The target was a chemosensory protein from Obtectomera, a group of moths and butterflies. Its site was a largely helical surface with both greasy and charged side chains, and the binder was a nanobody.

Target sequence: MTFLKCILGLGKCTAEGRELKSHITDALENECAKCTEKQKDGVKYVMKHMIKYKVDDWKKLTDKYDPENKYRTKYENQLREVEA

Starting nanobody: QVQLVESGGGSVQAGGSLRLSCVASGDTLSILVLGWFRQAPGKEREGVAALLVYSGSTYYADSVKGRFTVSLDNAKNTVYLQMNSLKPEDTALYYCAALTDDLSLTLDPEEYDYWGQGTQVTVSA

Folding the sequences together gives this model.
Amino acid sequence: MTFLKCILGLGKCTAEGRELKSHITDALENECAKCTEKQKDGVKYVMKHMIKYKVDDWKKLTDKYDPENKYRTKYENQLREVEA
Amino acid sequence: QVQLVESGGGSVQAGGSLRLSCVASGDTLSILVLGWFRQAPGKEREGVAALLVYSGSTYYADSVKGRFTVSLDNAKNTVYLQMNSLKPEDTALYYCAALTDDLSLTLDPEEYDYWGQGTQVTVSA
Repeated sequence: MTFLKCILGLGKCTAEGRELKSHITDALENECAKCTEKQKDGVKYVMKHMIKYKVDDWKKLTDKYDPENKYRTKYENQLREVEA
Repeated sequence: QVQLVESGGGSVQAGGSLRLSCVASGDTLSILVLGWFRQAPGKEREGVAALLVYSGSTYYADSVKGRFTVSLDNAKNTVYLQMNSLKPEDTALYYCAALTDDLSLTLDPEEYDYWGQGTQVTVSA
């Protein structure tokens, strides 16, 4: 998945990927302190998607940006609920 | 495993308006991009509009920019295509499509994983 390489700093980013990288890293480092409410909603959607469908990639991302688990478990508990 | 069902097609005179709907079901959290495509008789399928689900960012083909608006109602899992100032050239079978692999705001049909059955739009002179 090319957008994961982008947000991990391992590959090129599209414009959409750079925007996501900025907000998802803020979510994992600072609980989205720099996000607007709409950006928080969007980041939550992407995190829900990764937790459900890209769990190995989610672990790589959180290991990089939240290595001390300040927020990862909180997000997993809040966002694990699956929309059917 | 995403299902997409379009509706709202029909016949309209040039200058008129129609709103297409596409209801998504199944693994809807897997959807990263929603797109509208169209295919006129004897022509290749072409991209019309795309929307990035997480941000609401949109991209339009030059031929429809300013006349068509794509929007999303997350609560209803429904993407809309508002078509204004319709021209006979807009006559086509319109498709809704979902991209689940990547965050790419693209009008390339080869990138999209799931497709609806299509809804016919006919614009008379």

Numbering runs sequentially along each chain, without an antibody scheme. At the start, the binder's CDR1 loop lay along target Tyr45 to Tyr53, CDR2 reached toward target Glu16, Leu20 and Val46, and CDR3 met the target's N-terminus. All structures and binding effects here were computed, and none was measured. Every edit was made in the nanobody, starting from the running best.

## Design 1

The edits were Y54F, D102E and L103T. Binder Tyr54 had hydrogen-bonded to the backbone of target Glu16, Asp102 had bonded to target Thr2 and Phe3, and Leu103 had rested on target Phe3 and Leu20. Where these edits were made, predicted affinity fell sharply. Phe54, lacking a hydroxyl, lost its bond, and Glu102 only grazed the target. Thr103 bonded to target Thr14 but left Leu20. Losing polar anchors in two loops probably outweighed that gain.

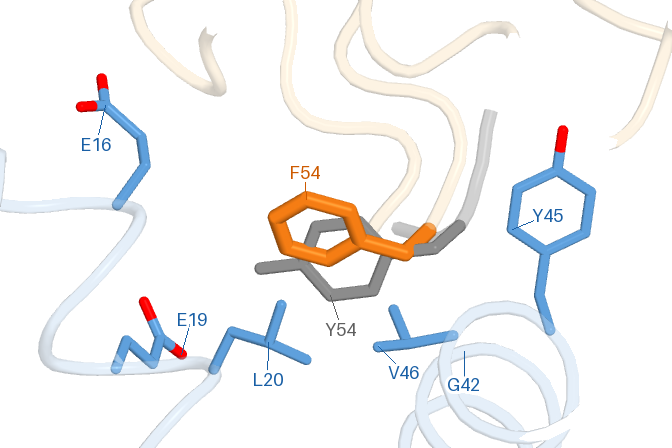
Y54F beside target Glu16, Leu20, Tyr45 and Val46, with the old side chain gray, the new one orange and target residues blue. The close-ups each come from a single predicted structure, whose polar contacts are dashed; a bond that most other predictions lack is treated as absent in the text.

## Design 2

L29Q, L32Y and L52Y replaced three leucines. Leu29 had nestled among target Tyr45, Lys48, His49, Lys52 and Tyr53, while Leu32 touched target His49 and Leu52 touched target Glu16. Carrying these edits, the binder formed a far weaker predicted interaction than the running best. No reliable docking emerged. Glutamine may have been too polar for a niche of rings and lysine stems, or the tyrosines too bulky.

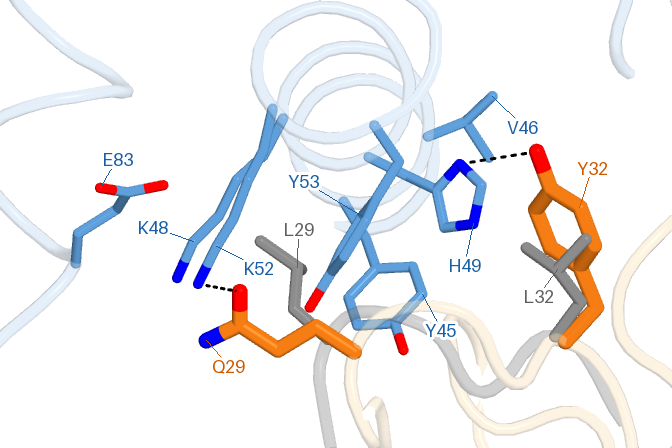
L29Q and L32Y near target Tyr45, His49 and Tyr53.

## Design 3

This design combined S30N, T100M and L103F. Ser30 had touched target Tyr53, Thr100 had brushed target His49 and Lys54, and Leu103 had met target Phe3 and Leu20. With these engineered in, the target was expected to find the binder a looser partner. Asn30 and Met100 behaved like their predecessors, and Phe103 added target Met1 and Val46. The contacts did not explain the decline.

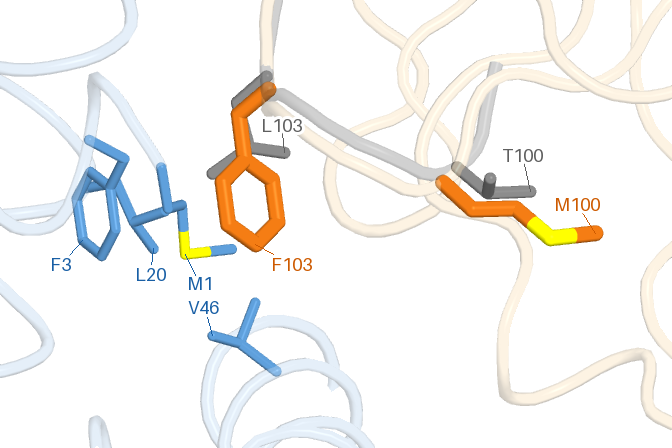
L103F and T100M with target Met1, Phe3, Leu20 and Val46.

## Design 4

Y54F was paired with D102I and S104R. Tyr54 and Asp102 had donated or accepted hydrogen bonds at target Glu16, Thr2 and Phe3; Ser104 had no lasting partner. The resulting sequence bound more loosely in the prediction. Phe54 kept only target Leu20 and Gly42, while Ile102 and Arg104 leaned on target Thr14. Binder Asp101 took over bonding to target Thr2, but CDR1 shed contacts, suggesting a shifted, poorer fit.

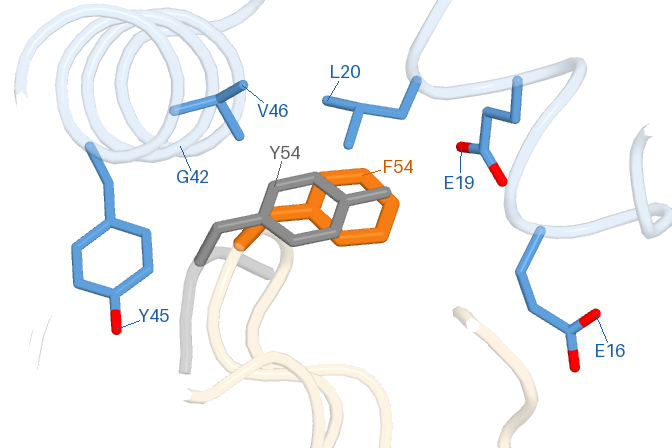
Y54F with target Glu16, Leu20, Gly42 and Val46.

## Design 5

The edits were L29E, S30F and L52E. Leu29 had filled the niche around target His49, Ser30 had adjoined target Tyr53, and Leu52 had lain on target Glu16. Modelled affinity dropped steeply, and the binder's placement became uncertain. Glu29 would have put charge where a hydrocarbon fitted, and Glu52 may have repelled target Glu16.

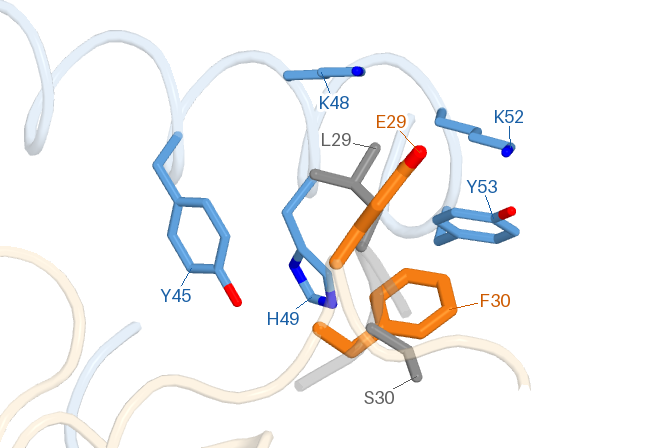
L29E and S30F near target Lys48, His49, Lys52 and Tyr53.

## Design 6

D27N, L29F and Y54E came together. Asp27 and Leu29 had both touched target Tyr53, and Tyr54 had covered target Leu20, Gly42, Tyr45 and Val46. Carrying them, the binder formed a much weaker computed interaction, with no dependable geometry. Glutamate was probably a poor cover for that greasy patch, and a rigid ring may not have fitted leucine's niche.

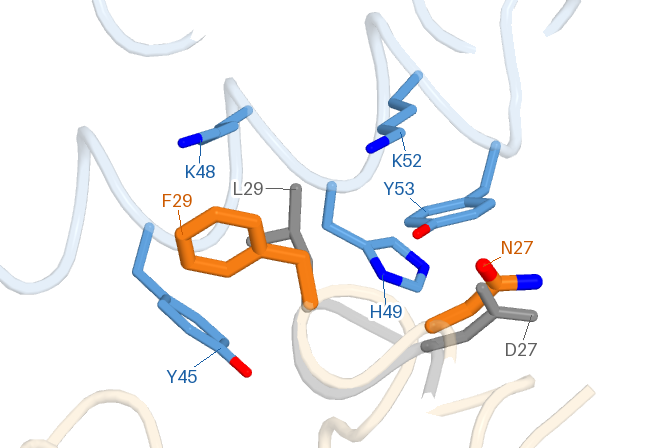
L29F and D27N near target Tyr45, His49 and Tyr53.

## Design 7

This design carried D27S, S55E and D102F. Asp27 had touched target Tyr53, Ser55 had skimmed target Lys38, and Asp102 had bonded to target Thr2 and Phe3. The target was predicted to find it a looser partner. Glu55 gained a backbone hydrogen bond with target Lys38, and binder Asp101 and Leu103 also gained backbone bonds. Phe102, however, merely rested on target Thr2, and some CDR1 and CDR2 packing vanished. The new bonds apparently did not make up for those losses.

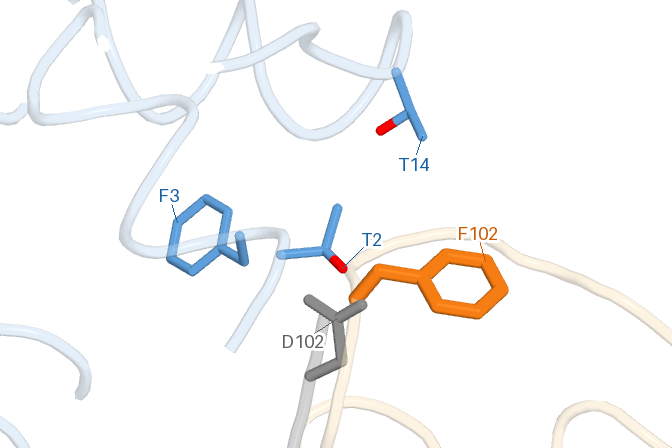
D102F with target Thr2, Phe3 and Thr14.

## Design 8

The edits were D27E, T28Q and L103T. Asp27 had met target Tyr53, Thr28 had a backbone bond with target Tyr45, and Leu103 had spanned target Phe3 and Leu20. This sequence was computed to bind more loosely. Both CDR1 contacts survived, but Thr103 no longer reached target Leu20, so a shorter, more polar side chain was a plausible cause.

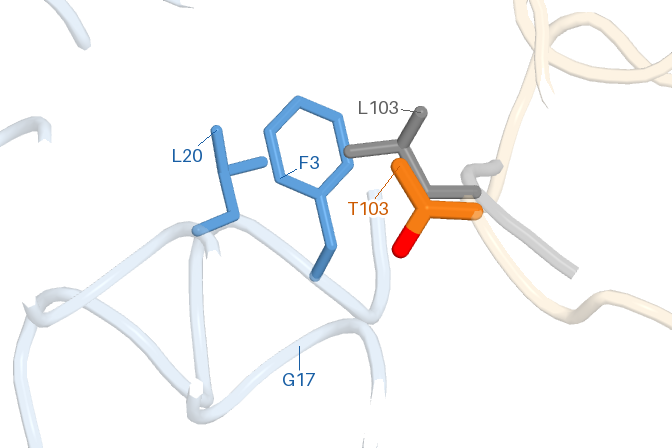
L103T with target Phe3, Gly17 and Leu20.

## Design 9

G26F joined L32Q and L52H. Gly26 had no regular partner, while Leu32 and Leu52 had lain against target His49 and Glu16, respectively. Where these edits were made, predicted affinity plunged. No convincing complex formed, perhaps because two nonpolar supports had turned polar.

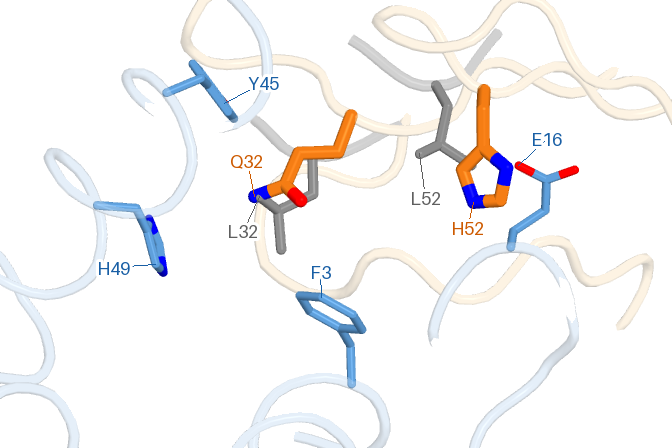
L32Q and L52H near target Phe3, Glu16, Tyr45 and His49.

## Design 10

D101Y, D102W and L105I all lay in CDR3. Asp101 had grazed target Met1 and Phe3, Asp102 had bonded to target Thr2 and Phe3, and Leu105 had touched target Glu16. Carrying them, the binder formed a far weaker modelled interaction than the running best. Its position was unresolved. Two large rings may have crowded the target's N-terminus while removing the carboxylate that held it.

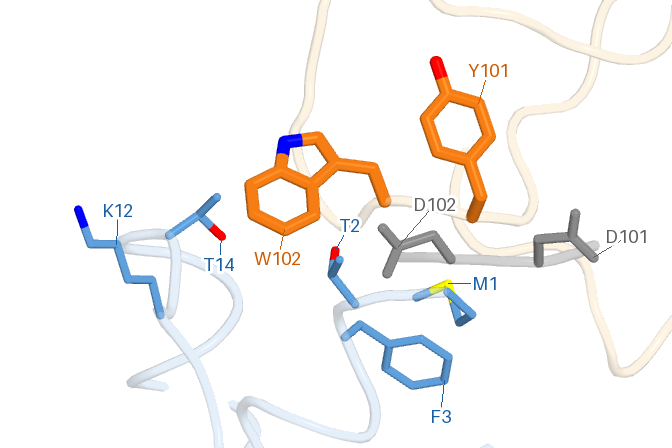
D102W and D101Y near target Met1, Thr2 and Phe3.

## Design 11

The edits were G26K, I31V and S55N. Gly26 had no regular partner, Ile31 had a backbone bond with target Tyr45, and Ser55 had skimmed target Lys38. With these engineered in, the target was expected to find a tighter partner, and this became the running best.

Lys26 stayed free and Val31 kept the backbone bond. Asn55 hydrogen-bonded to target Glu19, which binder Tyr54 now also engaged in place of Glu16. Binder Asp102 added a bond to the backbone of target Thr2. The richer polar network may have helped, though no edit was tested alone.

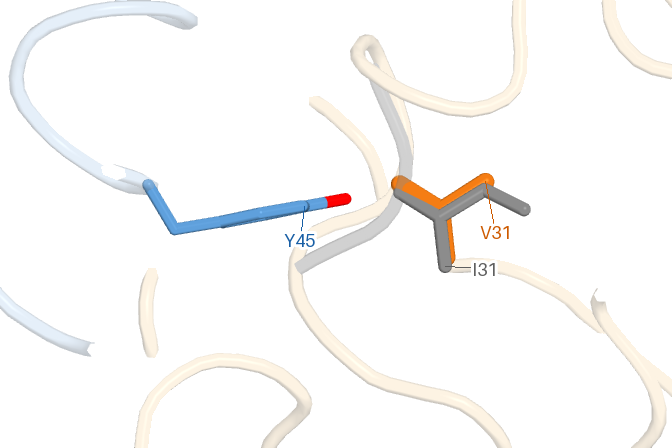
I31V beside target Tyr45.

## Design 12

L29R, Y54I and L103A were made on the new running best. Leu29 had occupied the niche at target His49, Tyr54 had bonded to target Glu19 over Leu20 and Val46, and Leu103 had touched target Phe3. This sequence bound far more loosely in the prediction, without a trustworthy orientation. A likely reason was that all three loops lost a well-fitted side chain at once.

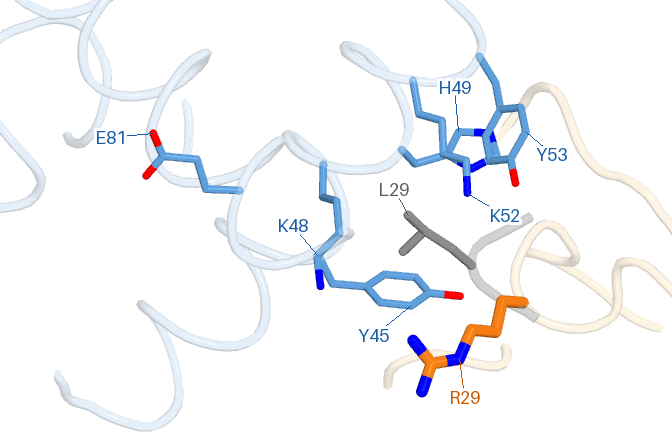
L29R among target Tyr45, Lys48, His49 and Tyr53.

## Design 13

This design combined D27K, D101R and L103I. Asp27 had hydrogen-bonded to target Tyr53, Asp101 had grazed target Met1, and Leu103 had touched target Phe3. Where these edits were made, predicted affinity climbed, and all three were carried forward.

Ile103 reached target Val46 as well as Phe3, and binder Asp102 gained packing on target Met1. Lys27 and Arg101 made only glancing contact, so the bond at position 27 appeared dispensable. Isoleucine's branching may have suited the greasy patch, although the charge reversals could also have contributed.

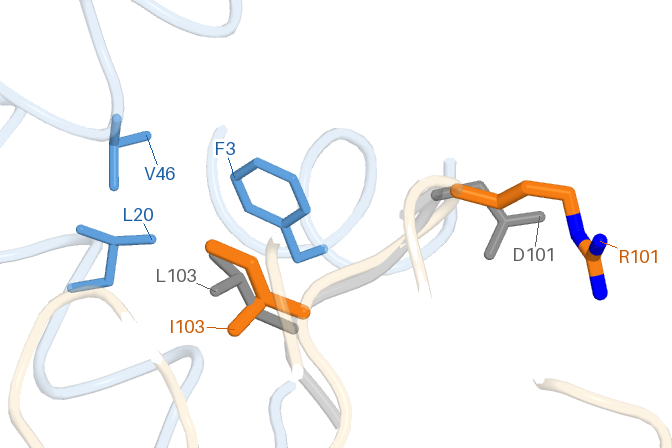
L103I and D101R with target Phe3, Leu20 and Val46.

## Design 14

The edits were L29Q, S30Y and D102W. Leu29 and Ser30 had shared target Tyr53, and Asp102 had held target Met1, Thr2 and Phe3. Carrying these edits, the binder formed a much weaker computed interaction, and no credible arrangement appeared. Tryptophan could not reproduce the carboxylate's bonds, and CDR1 probably lost its fit too.

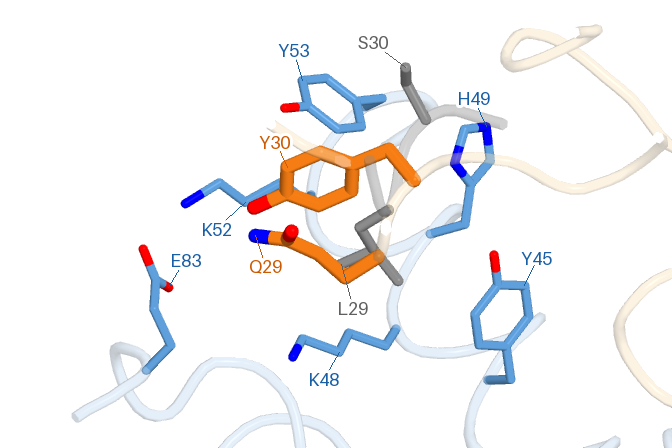
L29Q and S30Y near target Tyr45, His49 and Tyr53.

## Design 15

S30Y came with R101K and I103T. Ser30 had touched target Tyr53, Arg101 had brushed target Met1 and Lys54, and Ile103 had bridged target Phe3 and Val46. The target was predicted to find this a far looser partner, with no settled binding mode. Since R101K kept the charge, added bulk at 30 or lost hydrophobic surface at 103 seemed likelier causes.

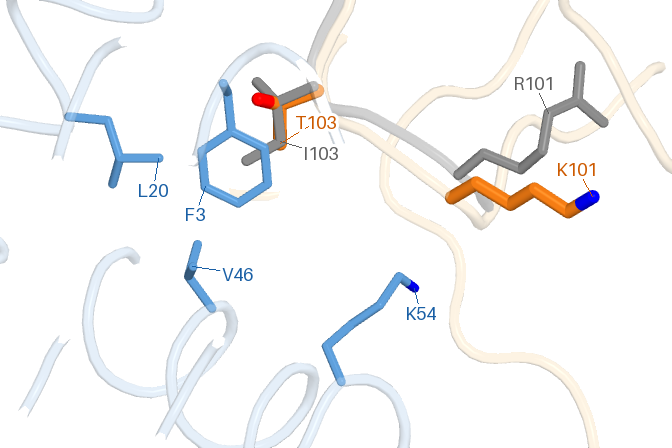
I103T and R101K laid onto the earlier design's pose, near target Phe3, Val46 and Lys54.

## Design 16

The edits were L29F, Y54D and D102E. Leu29 had sat against target His49, Tyr54 had bonded to target Glu19, and Asp102 had gripped target Thr2 and Phe3. This sequence was modelled to bind far more loosely and could not be placed reliably. Asp54 would have brought like charge toward target Glu19, and Glu102 may have overreached aspartate's partners.

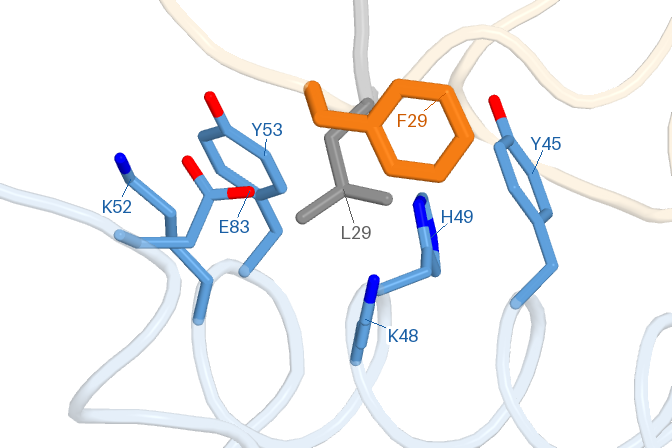
L29F laid onto the earlier design's pose, among target Tyr45, His49 and Tyr53.

## Design 17

L29W, V31L and I103M kept all three positions hydrophobic. Leu29 had filled the niche at target His49, Val31 had a backbone bond with target Tyr45, and Ile103 had met target Phe3 and Val46. Where these edits were made, computed affinity fell heavily, leaving the docking uncertain. Shape evidently mattered beyond greasiness, with the bulky tryptophan a likely misfit.

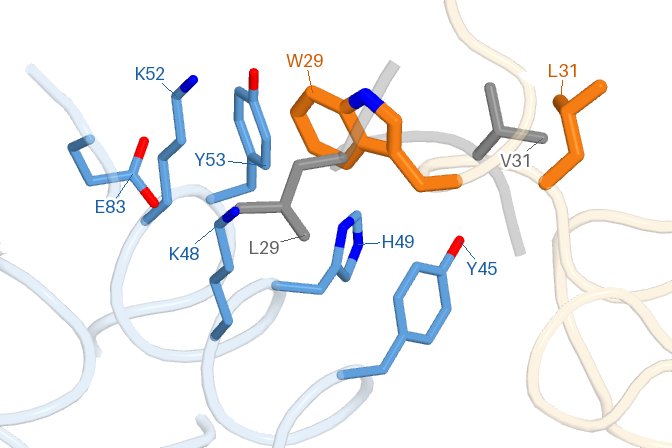
L29W and V31L near target Tyr45, His49 and Tyr53.

## Design 18

This design carried Y54R, D102E and I103S. Tyr54 had bonded to target Glu19 while covering Leu20 and Val46, Asp102 had held target Thr2, and Ile103 had packed against target Phe3 and Val46. Its predicted interaction was far weaker than that of the running best, with no well-defined complex. Arginine might have paired with target Glu19, but it and serine probably left the greasy patch poorly covered.

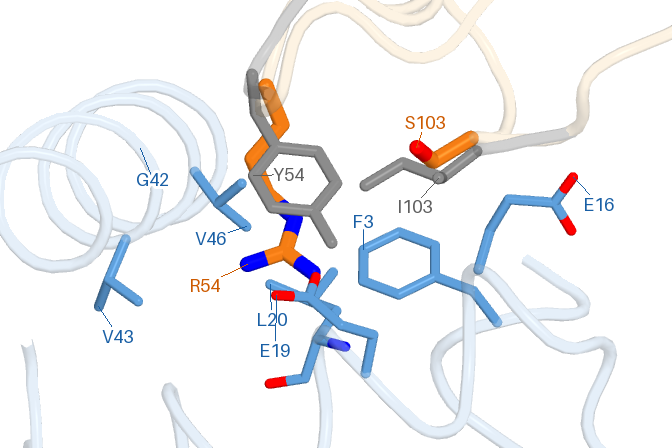
Y54R and I103S laid onto the earlier design's pose, near target Phe3, Glu19, Leu20 and Val46.

## What the predictions favored

The best overall was design 13, carrying G26K, D27K, I31V, S55N, D101R and L103I. It was predicted to bind far better than the start, although its interface was modelled with only moderate confidence.

Final nanobody: QVQLVESGGGSVQAGGSLRLSCVASKKTLSVLVLGWFRQAPGKEREGVAALLVYNGSTYYADSVKGRFTVSLDNAKNTVYLQMNSLKPEDTALYYCAALTRDISLTLDPEEYDYWGQGTQVTVSA

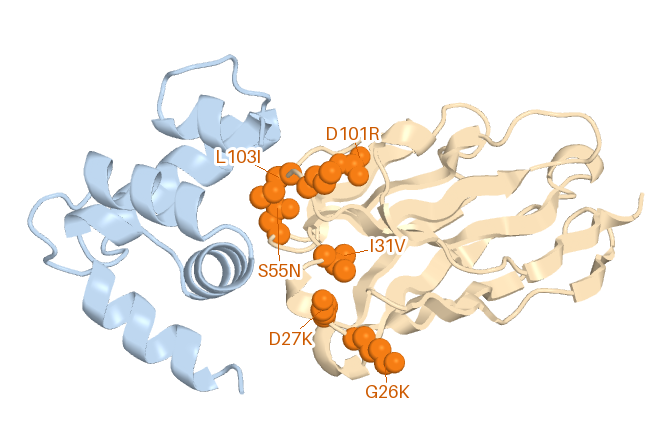
The final complex, with the target pale blue, the binder pale orange and side chains that differ from the start as orange spheres.

Because edits came in threes, these preferences remain inferences. The predictions favored a binder with leucine at 29, fitted among target Tyr45, Lys48, His49 and Tyr53 and flanked by backbone bonds from positions 28 and 31. They favored tyrosine at binder position 54, its ring on target Leu20, Gly42 and Val46 and its hydroxyl available to Glu19. In CDR3, they favored a short carboxylate, Asp102, bonding to target Thr2 and the Phe3 backbone, beside a branched aliphatic side chain, best Ile103, against target Phe3 and Val46.

The binder's peripheral positions 26, 27 and 101 accepted positive charge. The predictions argued against replacing binder Leu29, Tyr54 or Asp102, even with close relatives. They also disfavored exchanging binder Leu32 or Leu52 for polar or aromatic residues, placing rings at 30, and putting small or polar side chains at 103.